# Mutating a minibinder against a bacterial HD/PDEase domain-containing protein

The target is a bacterial HD/PDEase domain-containing protein, possibly just one domain of it: MNIQDKAQQFAISKHGNQKYGVHPYSYHLNYVVNILTEYGYGEDGAIISAGWLHDTIEDTNTTHAMLVLEFNKEIADIVWAVSSEPGENRQAKFRNTSPKIISNKKALIVKLADRIANTEASLENNPKLYQMYVKEFTLFHELLYQDNLQKWERLIKLGQG

The starting minibinder is: MDEDLIGKFILAFEIDGEIYEVEFDDLFSASDGLKKVKEKLDFKLVWVKKDGETIFKYENDKKEKEVKDNPYYKELLGEVFQ

This is the structural model for those sequences.
């Protein structure tokens, strides 16, 4: 069993009965992995594994050390980098988290795919949540912008609202 | 249930000067974790604690093993390294 298949099984087990709207949480994880694959990262075992695992530290009892033990340091570091740091509100949490993300190229790739997935799902199912992501886009772009972000036209169009 | 087998076990390992700790609820799970450290990781030092007490320690460079005198710890932790 390859490492990304192990990551999928691990993530599904850790999220358990957690939901993403009306869907099992695996619906969201699969959406993120499909976006990563669409953007050409399907053969990168670390990126795809982190796509499956990206919410395990934040949402479950999974720790960075557990991911090092179960997978490797590269995958664990990506997942850690995209996991929210503490803060008084959403903006503060994101400002505290973004230095980790920009310091890890693969983490940035995973985070961009995750934001696309969440924004698109909210557009269909939760207009208030969608408007929150639109309002956040200026800060998101300011803190995570890299010269090659324009390849992510899908995300830029979503941010325009 | 037997206090030597059930409880809070901390598996800790050092790689490149960094220490990682993973918590387990029983000795069998801690033993499985220890086997993964041996098989998969380029560690310098690994140890297991139960309730704050070190019950197993192995220094990879020196091939030196210390295990608390307990038949379960010897079997499930000690025998992982020869």
């Amino acid at each position: 069993m390859n490492i990304q298949d192990k990551a999928q099984q691990f993530a599904i087990s850790k999220h358990g009965n957690q939901k993403y709207g009306v869907h099992p949480y695996s619906y969201h994880l699969n959406y993120v992995v499909n976006i990563l694959t669409e953007y050409g990262y399907g053969e990168d075992g670390a990126i795809i594994s982190a796509g499956w695992l990206h919410d395990t530290i934040e949402d479950t009892n999974t720790t960075h050390a557990m991911l090092v033990l179960e997978f490797n340091k590269e995958i664990a570091d990506i997942v850690w980098a995209v996991s929210s740091e503490p803060g008084e509100n959403r903006q503060a949490k994101f400002r505290n988290t973004s230095p980790k993300i920009i310091s890890n190229k693969k983490a940035l790739i995973v985070k961009l795919a995750d934001r696309i997935a969440n924004t698109e799902a909210s557009l269909e199912n939760n207009p208030k949540l969608y408007q929150m992501y639109v309002k956040e886009f200026t800060l998101f772009h300011e803190l995570l912008y890299q010269d090659n972000l324009q390849k992510w036209e899908r995300l830029i169009k979503l941010g325009q609202g | 249930m037997d206090e030597d087998l059930i409880g809070k076990f901390i598996l800790a390992f050092e790689i490149d000067g960094e220490i990682y700790e993973v918590e387990f609820d029983d000795l069998f799970s801690a033993s499985d974790g220890l086997k993964k450290v041996k098989e998969k990781l380029d560690f310098k030092l690994v140890w297991v604690k139960k309730d704050g007490e070190t019950i197993f320690k192995y220094e990879n460079d020196k091939k030196e093993k210390e295990v608390k005198d307990n038949p379960y710890y010897k079997e499930l932790l000690g025998e992982v390294f020869q």

Every structure and binding outcome here comes from computation rather than experiment.

## Step 1: Phe24 and Lys40

Problem: The starting design is our baseline. Its Phe24 only grazes target Leu69, while its Lys40 hydrogen-bonds to the backbone of target Leu69 and Glu70 and lies near the like-charged target Lys6. Is predicted binding impaired by tyrosine in place of Phe24 and glutamate in place of Lys40?

Solution: Yes, impaired. The variant has no dependable docked structure, so the baseline stays. Glutamate cannot donate lysine's hydrogen bonds, which may outweigh any relief of repulsion, though the tyrosine could also be responsible.

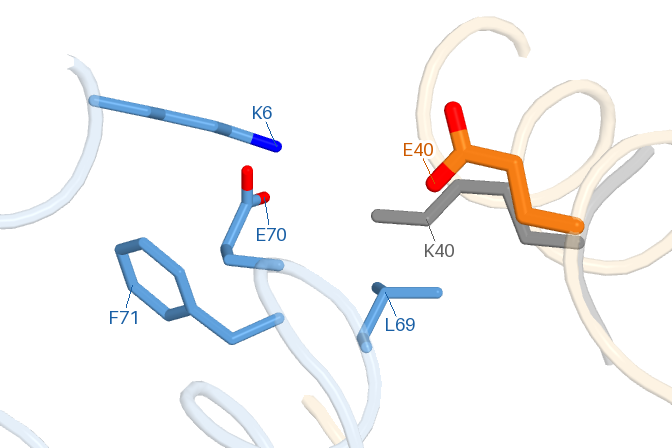
Glutamate (new, orange) in place of binder Lys40 (old, gray), with target Lys6, Leu69, Glu70 and Phe71 in blue. In every panel, a dashed line is a polar contact in that particular model; the text follows the consensus of the predictions, so the two can differ.

## Step 2: Glu18 and Lys36

Problem: Binder Glu18 just brushes target Lys73. Binder Lys36, on the first helix, rests against target Leu69 and Glu70 and forms a salt bridge with the latter. Say what asparagine in place of Glu18 and tryptophan in place of Lys36 do to the modelled interaction.

Solution: They loosen it greatly and are dropped. No reliable binding arrangement emerges. Tryptophan is bulky and cannot form the salt bridge, a plausible cause, although neither mutation is tested alone.

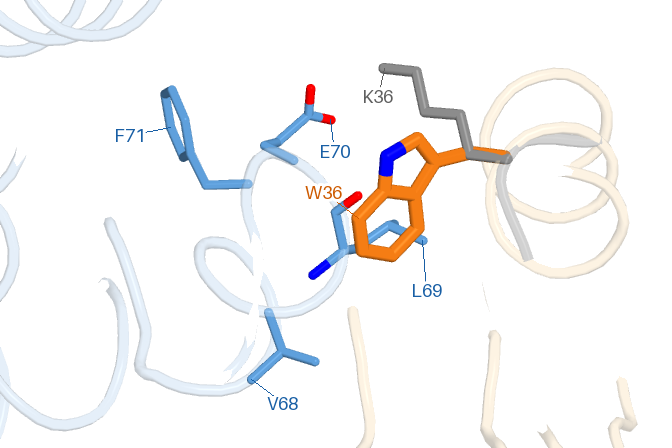
Tryptophan in place of binder Lys36, overlaid on the earlier design's pose, with target Val68, Leu69, Glu70 and Phe71.

## Step 3: Ser29 and Val48

Problem: Neither Ser29, on the binder's first helix, nor Val48, on its third strand, keeps in contact with the target. Good or bad for predicted binding: lysine in place of Ser29 and isoleucine in place of Val48?

Solution: Good, and this becomes the baseline. Neither new residue touches the target steadily, but binder Leu11 now meets target Leu69. The pair may subtly adjust the fold behind the binding face; their contributions cannot be separated.

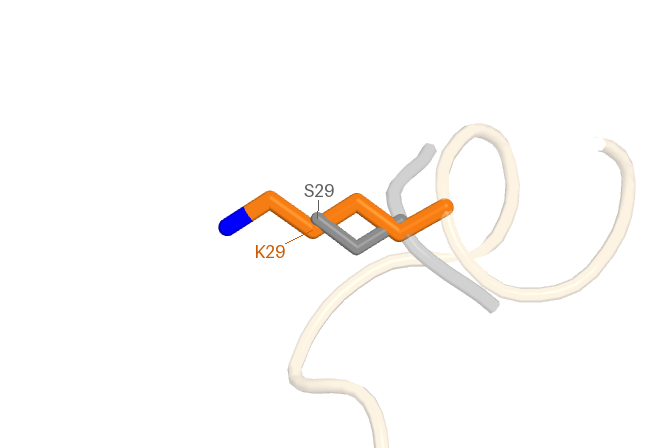
Lysine in place of binder Ser29, with no target residue near enough to draw.

## Step 4: Lys36 and Lys40

Problem: Binder Lys36 pairs with the charge of target Glu70, and binder Lys40 bonds to the target backbone at Leu69 and Glu70. What's the likely effect of glutamate in place of both?

Solution: Likely a large loss in binding, so both lysines stay. The complex cannot be modelled with confidence. Two negative charges would face an acidic side chain and backbone carbonyl oxygens, probably turning attraction into repulsion.

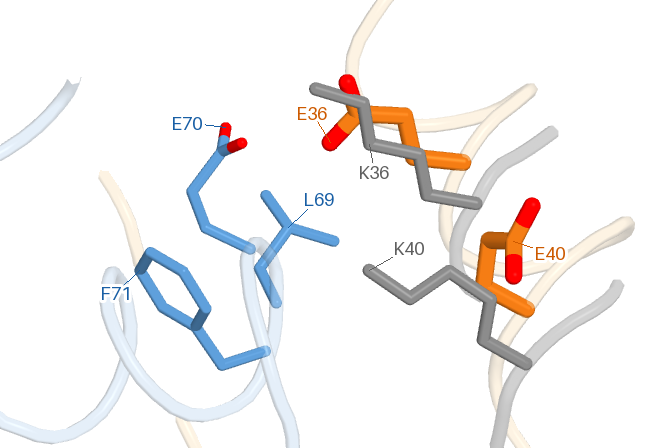
Glutamates in place of binder Lys36 and Lys40, with target Leu69, Glu70 and Phe71.

## Step 5: Val22

Problem: Val22, on the binder's second strand, sits against target Ala65, Met66 and Leu69. Is predicted binding impaired by threonine in place of Val22?

Solution: Yes, severely, and valine stays. The binder's placement becomes uncertain. Threonine has nearly valine's shape but trades a methyl for a hydroxyl, which is probably costly to bury against three nonpolar side chains.

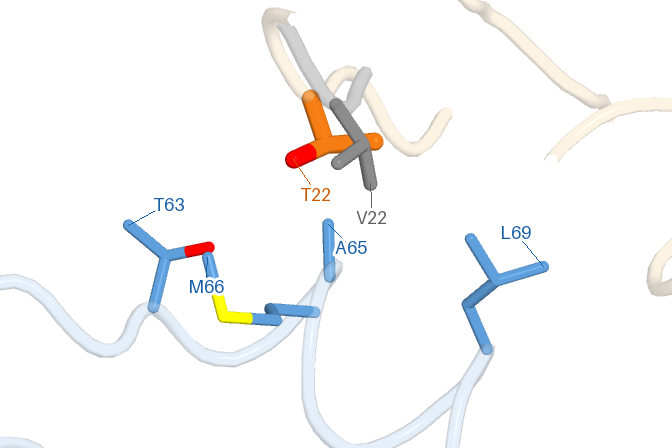
Threonine in place of binder Val22, with target Thr63, Ala65, Met66 and Leu69.

## Step 6: Phe13

Problem: Phe13, on the binder's first strand, covers target Val68 and Leu69. Say what tyrosine in place of Phe13 does to the modelled interaction.

Solution: It loosens the interaction sharply and is discarded. No convincing docked structure remains. The only addition is a hydroxyl, suggesting that this hydrophobic spot lacks either room or a partner for a polar group.

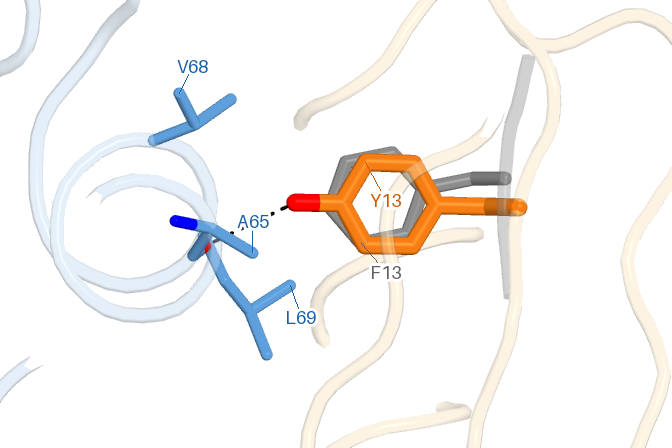
Tyrosine in place of binder Phe13, with target Ala65, Val68 and Leu69.

## Step 7: Val22

Problem: The baseline still has valine against target Ala65, Met66 and Leu69. Good or bad for predicted binding: isoleucine in place of binder Val22?

Solution: Bad, so the baseline holds. Isoleucine reaches the same three residues, but binder Leu11 loses target Leu69, and binder Phe13 loses both Val68 and Leu69. The extra carbon may prop the neighboring strand away from the target helix.

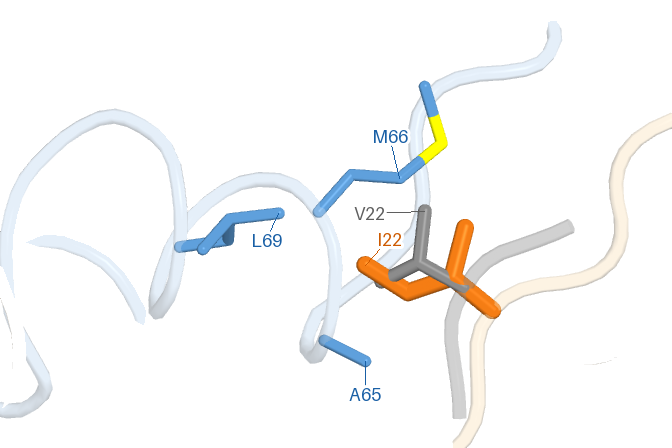
Isoleucine in place of binder Val22, with target Ala65, Met66 and Leu69.

## Step 8: Val22

Problem: Consider the same contact with target Ala65, Met66 and Leu69. What's the likely effect of methionine, which is nonpolar, unbranched and flexible, in place of binder Val22?

Solution: Likely a large loss in binding, and valine is kept. The model finds no trustworthy fit. Being hydrophobic appears insufficient here: methionine is probably too long, and it lacks the branching near the backbone that suits a strand.

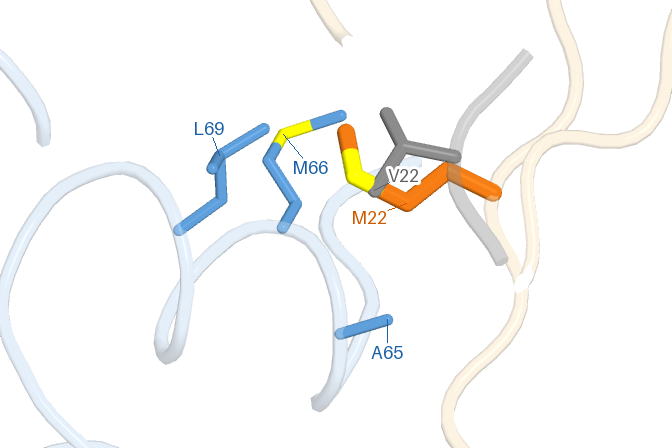
Methionine in place of binder Val22, with target Ala65, Met66 and Leu69.

## Step 9: Lys36 and Lys40

Problem: Binder Lys36 supplies both packing and a salt bridge, while binder Lys40 supplies hydrogen bonds to the target backbone. Is predicted binding impaired by methionine in place of Lys36 and alanine in place of Lys40?

Solution: Yes, impaired, and neither is kept. Methionine still leans on target Leu69 and Glu70 but forms no salt bridge, and alanine makes no lasting contact. Removing these charges seems less harmful than reversing them in step 4, though we cannot tell which removal matters more.

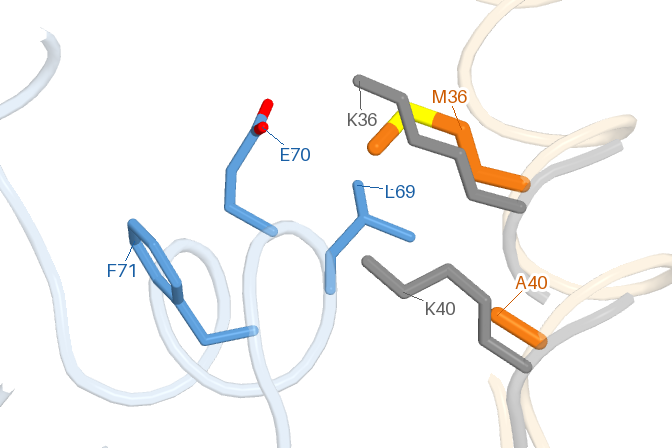
Methionine and alanine in place of binder Lys36 and Lys40, with target Leu69, Glu70 and Phe71.

## Step 10: Val22

Problem: Binder Val22 faces the nonpolar side chains of target Ala65, Met66 and Leu69. Say what glutamine in place of Val22 does to the modelled interaction.

Solution: It loosens the interaction markedly and is set aside. The binder has no well-defined position on the target. Glutamine is both longer and more polar than valine, combining the apparent drawbacks of methionine and threonine.

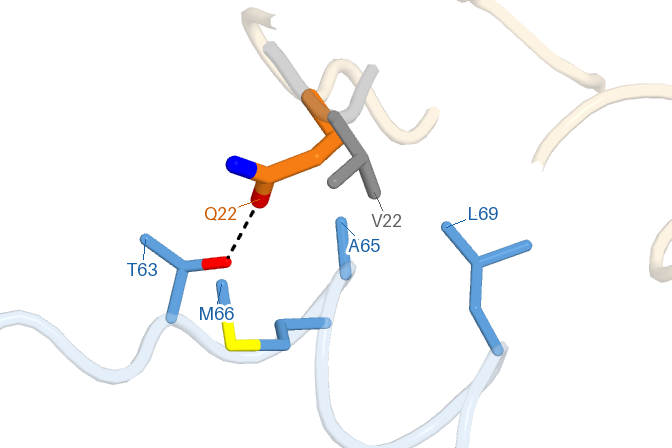
Glutamine in place of binder Val22, with target Thr63, Ala65, Met66 and Leu69.

## Step 11: Lys36

Problem: Binder Lys36 lies along target Leu69 and Glu70, pairing with the glutamate's charge. Good or bad for predicted binding: asparagine in place of Lys36?

Solution: Bad, so lysine remains. Asparagine keeps the contact with target Leu69 but loses both the packing and the salt bridge with Glu70. This lone mutation suggests that lysine's reach, its charge or both matter here.

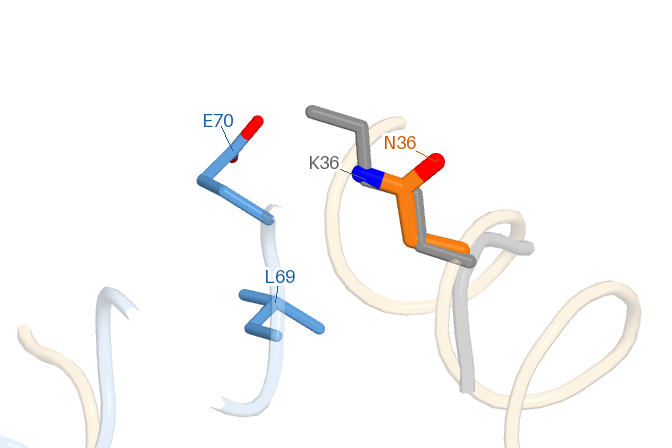
Asparagine in place of binder Lys36, with target Leu69 and Glu70.

## Step 12: Glu75

Problem: Glu75, on the binder's second helix, has no consistent contact with the target. What's the likely effect of lysine in place of Glu75?

Solution: Likely a large gain in binding, and the mutation joins the baseline. The lysine makes no steady target contact either, so contacts do not explain the gain. A change in long-range electrostatics or in the binder's own fold is possible.

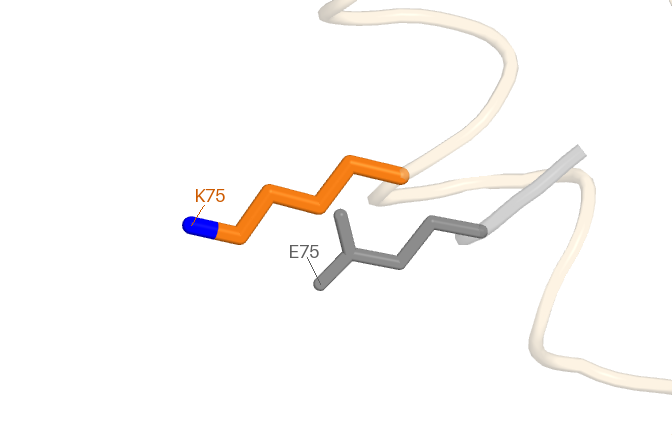
Lysine in place of binder Glu75, with no target residue within drawing range.

## Step 13: Leu41

Problem: Leu41, next to Lys40 in a binder loop, touches target Leu69. Is predicted binding impaired by proline in place of Leu41?

Solution: Not at all; it's enhanced, and proline enters the baseline. Proline has no regular target contact, but binder Lys40 rearranges. It gains hydrogen bonds to the backbone of target Val68 and Phe71 and now lies against Leu69, while giving up its bond to Glu70 and its closeness to target Lys6. Proline restricts the backbone and may hold the loop in a shape that aims the lysine better.

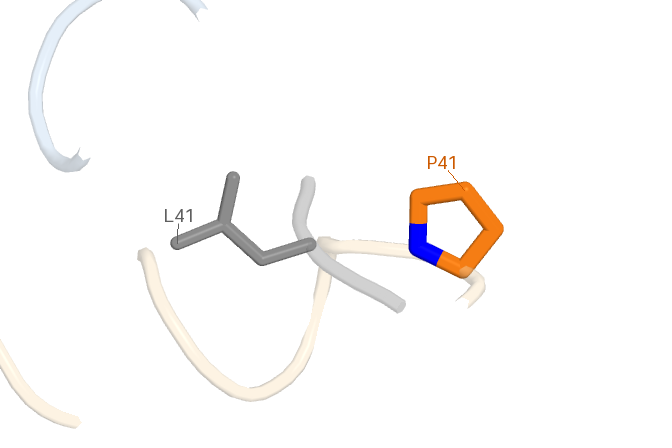
Proline in place of binder Leu41, with the old binder overlaid on the new pose and no target residue close enough to show.

## Step 14: Lys40

Problem: Binder Lys40 now hydrogen-bonds to the backbone of target Val68, Leu69 and Phe71 and rests on Leu69. Say what arginine in place of Lys40 does to the modelled interaction.

Solution: It loosens the interaction, so lysine stays. Arginine retains only the bond to target Val68. Positive charge alone seems insufficient: lysine's compact tip probably fits among the carbonyls near the end of the target helix better than arginine's broad, flat one.

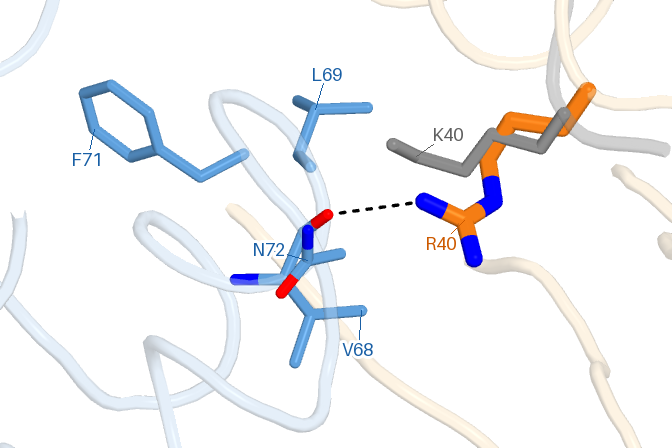
Arginine in place of binder Lys40, with target Val68, Leu69, Phe71 and Asn72.

## Step 15: Phe13 and Tyr20

Problem: Binder Phe13 contacts target Val68 and Leu69, and binder Tyr20, on the second strand, contacts target Ala65 and Val68. Good or bad for predicted binding: histidine in place of Phe13 and phenylalanine in place of Tyr20?

Solution: Very bad, and the baseline is unchanged. No credible complex is predicted. Histidine brings polarity to position 13, as tyrosine did in step 6, which may explain the loss, but removing Tyr20's hydroxyl could also contribute.

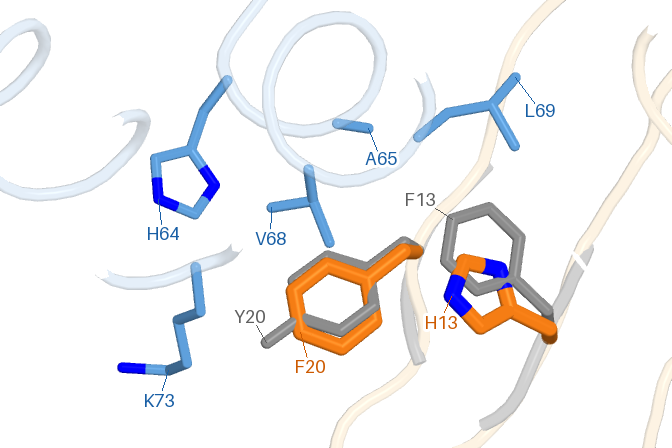
Histidine and phenylalanine in place of binder Phe13 and Tyr20, overlaid on the earlier design's pose, with target His64, Ala65, Val68, Leu69 and Lys73.

## What this target wants

The best design comes from step 13 and carries Lys29, Pro41, Ile48 and Lys75. It has a confidently modelled interface and is predicted to bind far better than the start.

Its sequence is: MDEDLIGKFILAFEIDGEIYEVEFDDLFKASDGLKKVKEKPDFKLVWIKKDGETIFKYENDKKEKEVKDNPYYKKLLGEVFQ

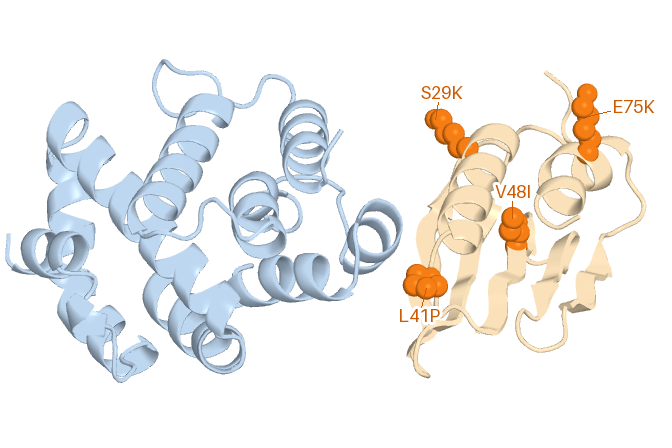
The whole final complex, with the target in pale blue, the binder in pale orange and the side chains that differ from the start as orange spheres.

The predictions favor a close hydrophobic fit to the target helix bearing Ala65, Met66, Val68 and, most centrally, Leu69. Binder Leu11, Phe13, Tyr20 and Val22 provide it. Position 22 does best with small, nonpolar valine and position 13 with phenylalanine; Leu11 and Tyr20 are never varied alone.

Beside this patch, the models favor two binder lysines: Lys36 for the salt bridge to target Glu70, and Lys40 for the backbone of target Val68, Leu69 and Phe71, apparently helped by binder Pro41. Away from the interface, they favor Lys75 and the pair Lys29 and Ile48, for less certain reasons.

The predictions argue against polar groups at binder positions 13 and 22, anything larger than valine at 22, and acidic or neutral replacements for the two interface lysines. Even arginine at position 40 is predicted to weaken binding.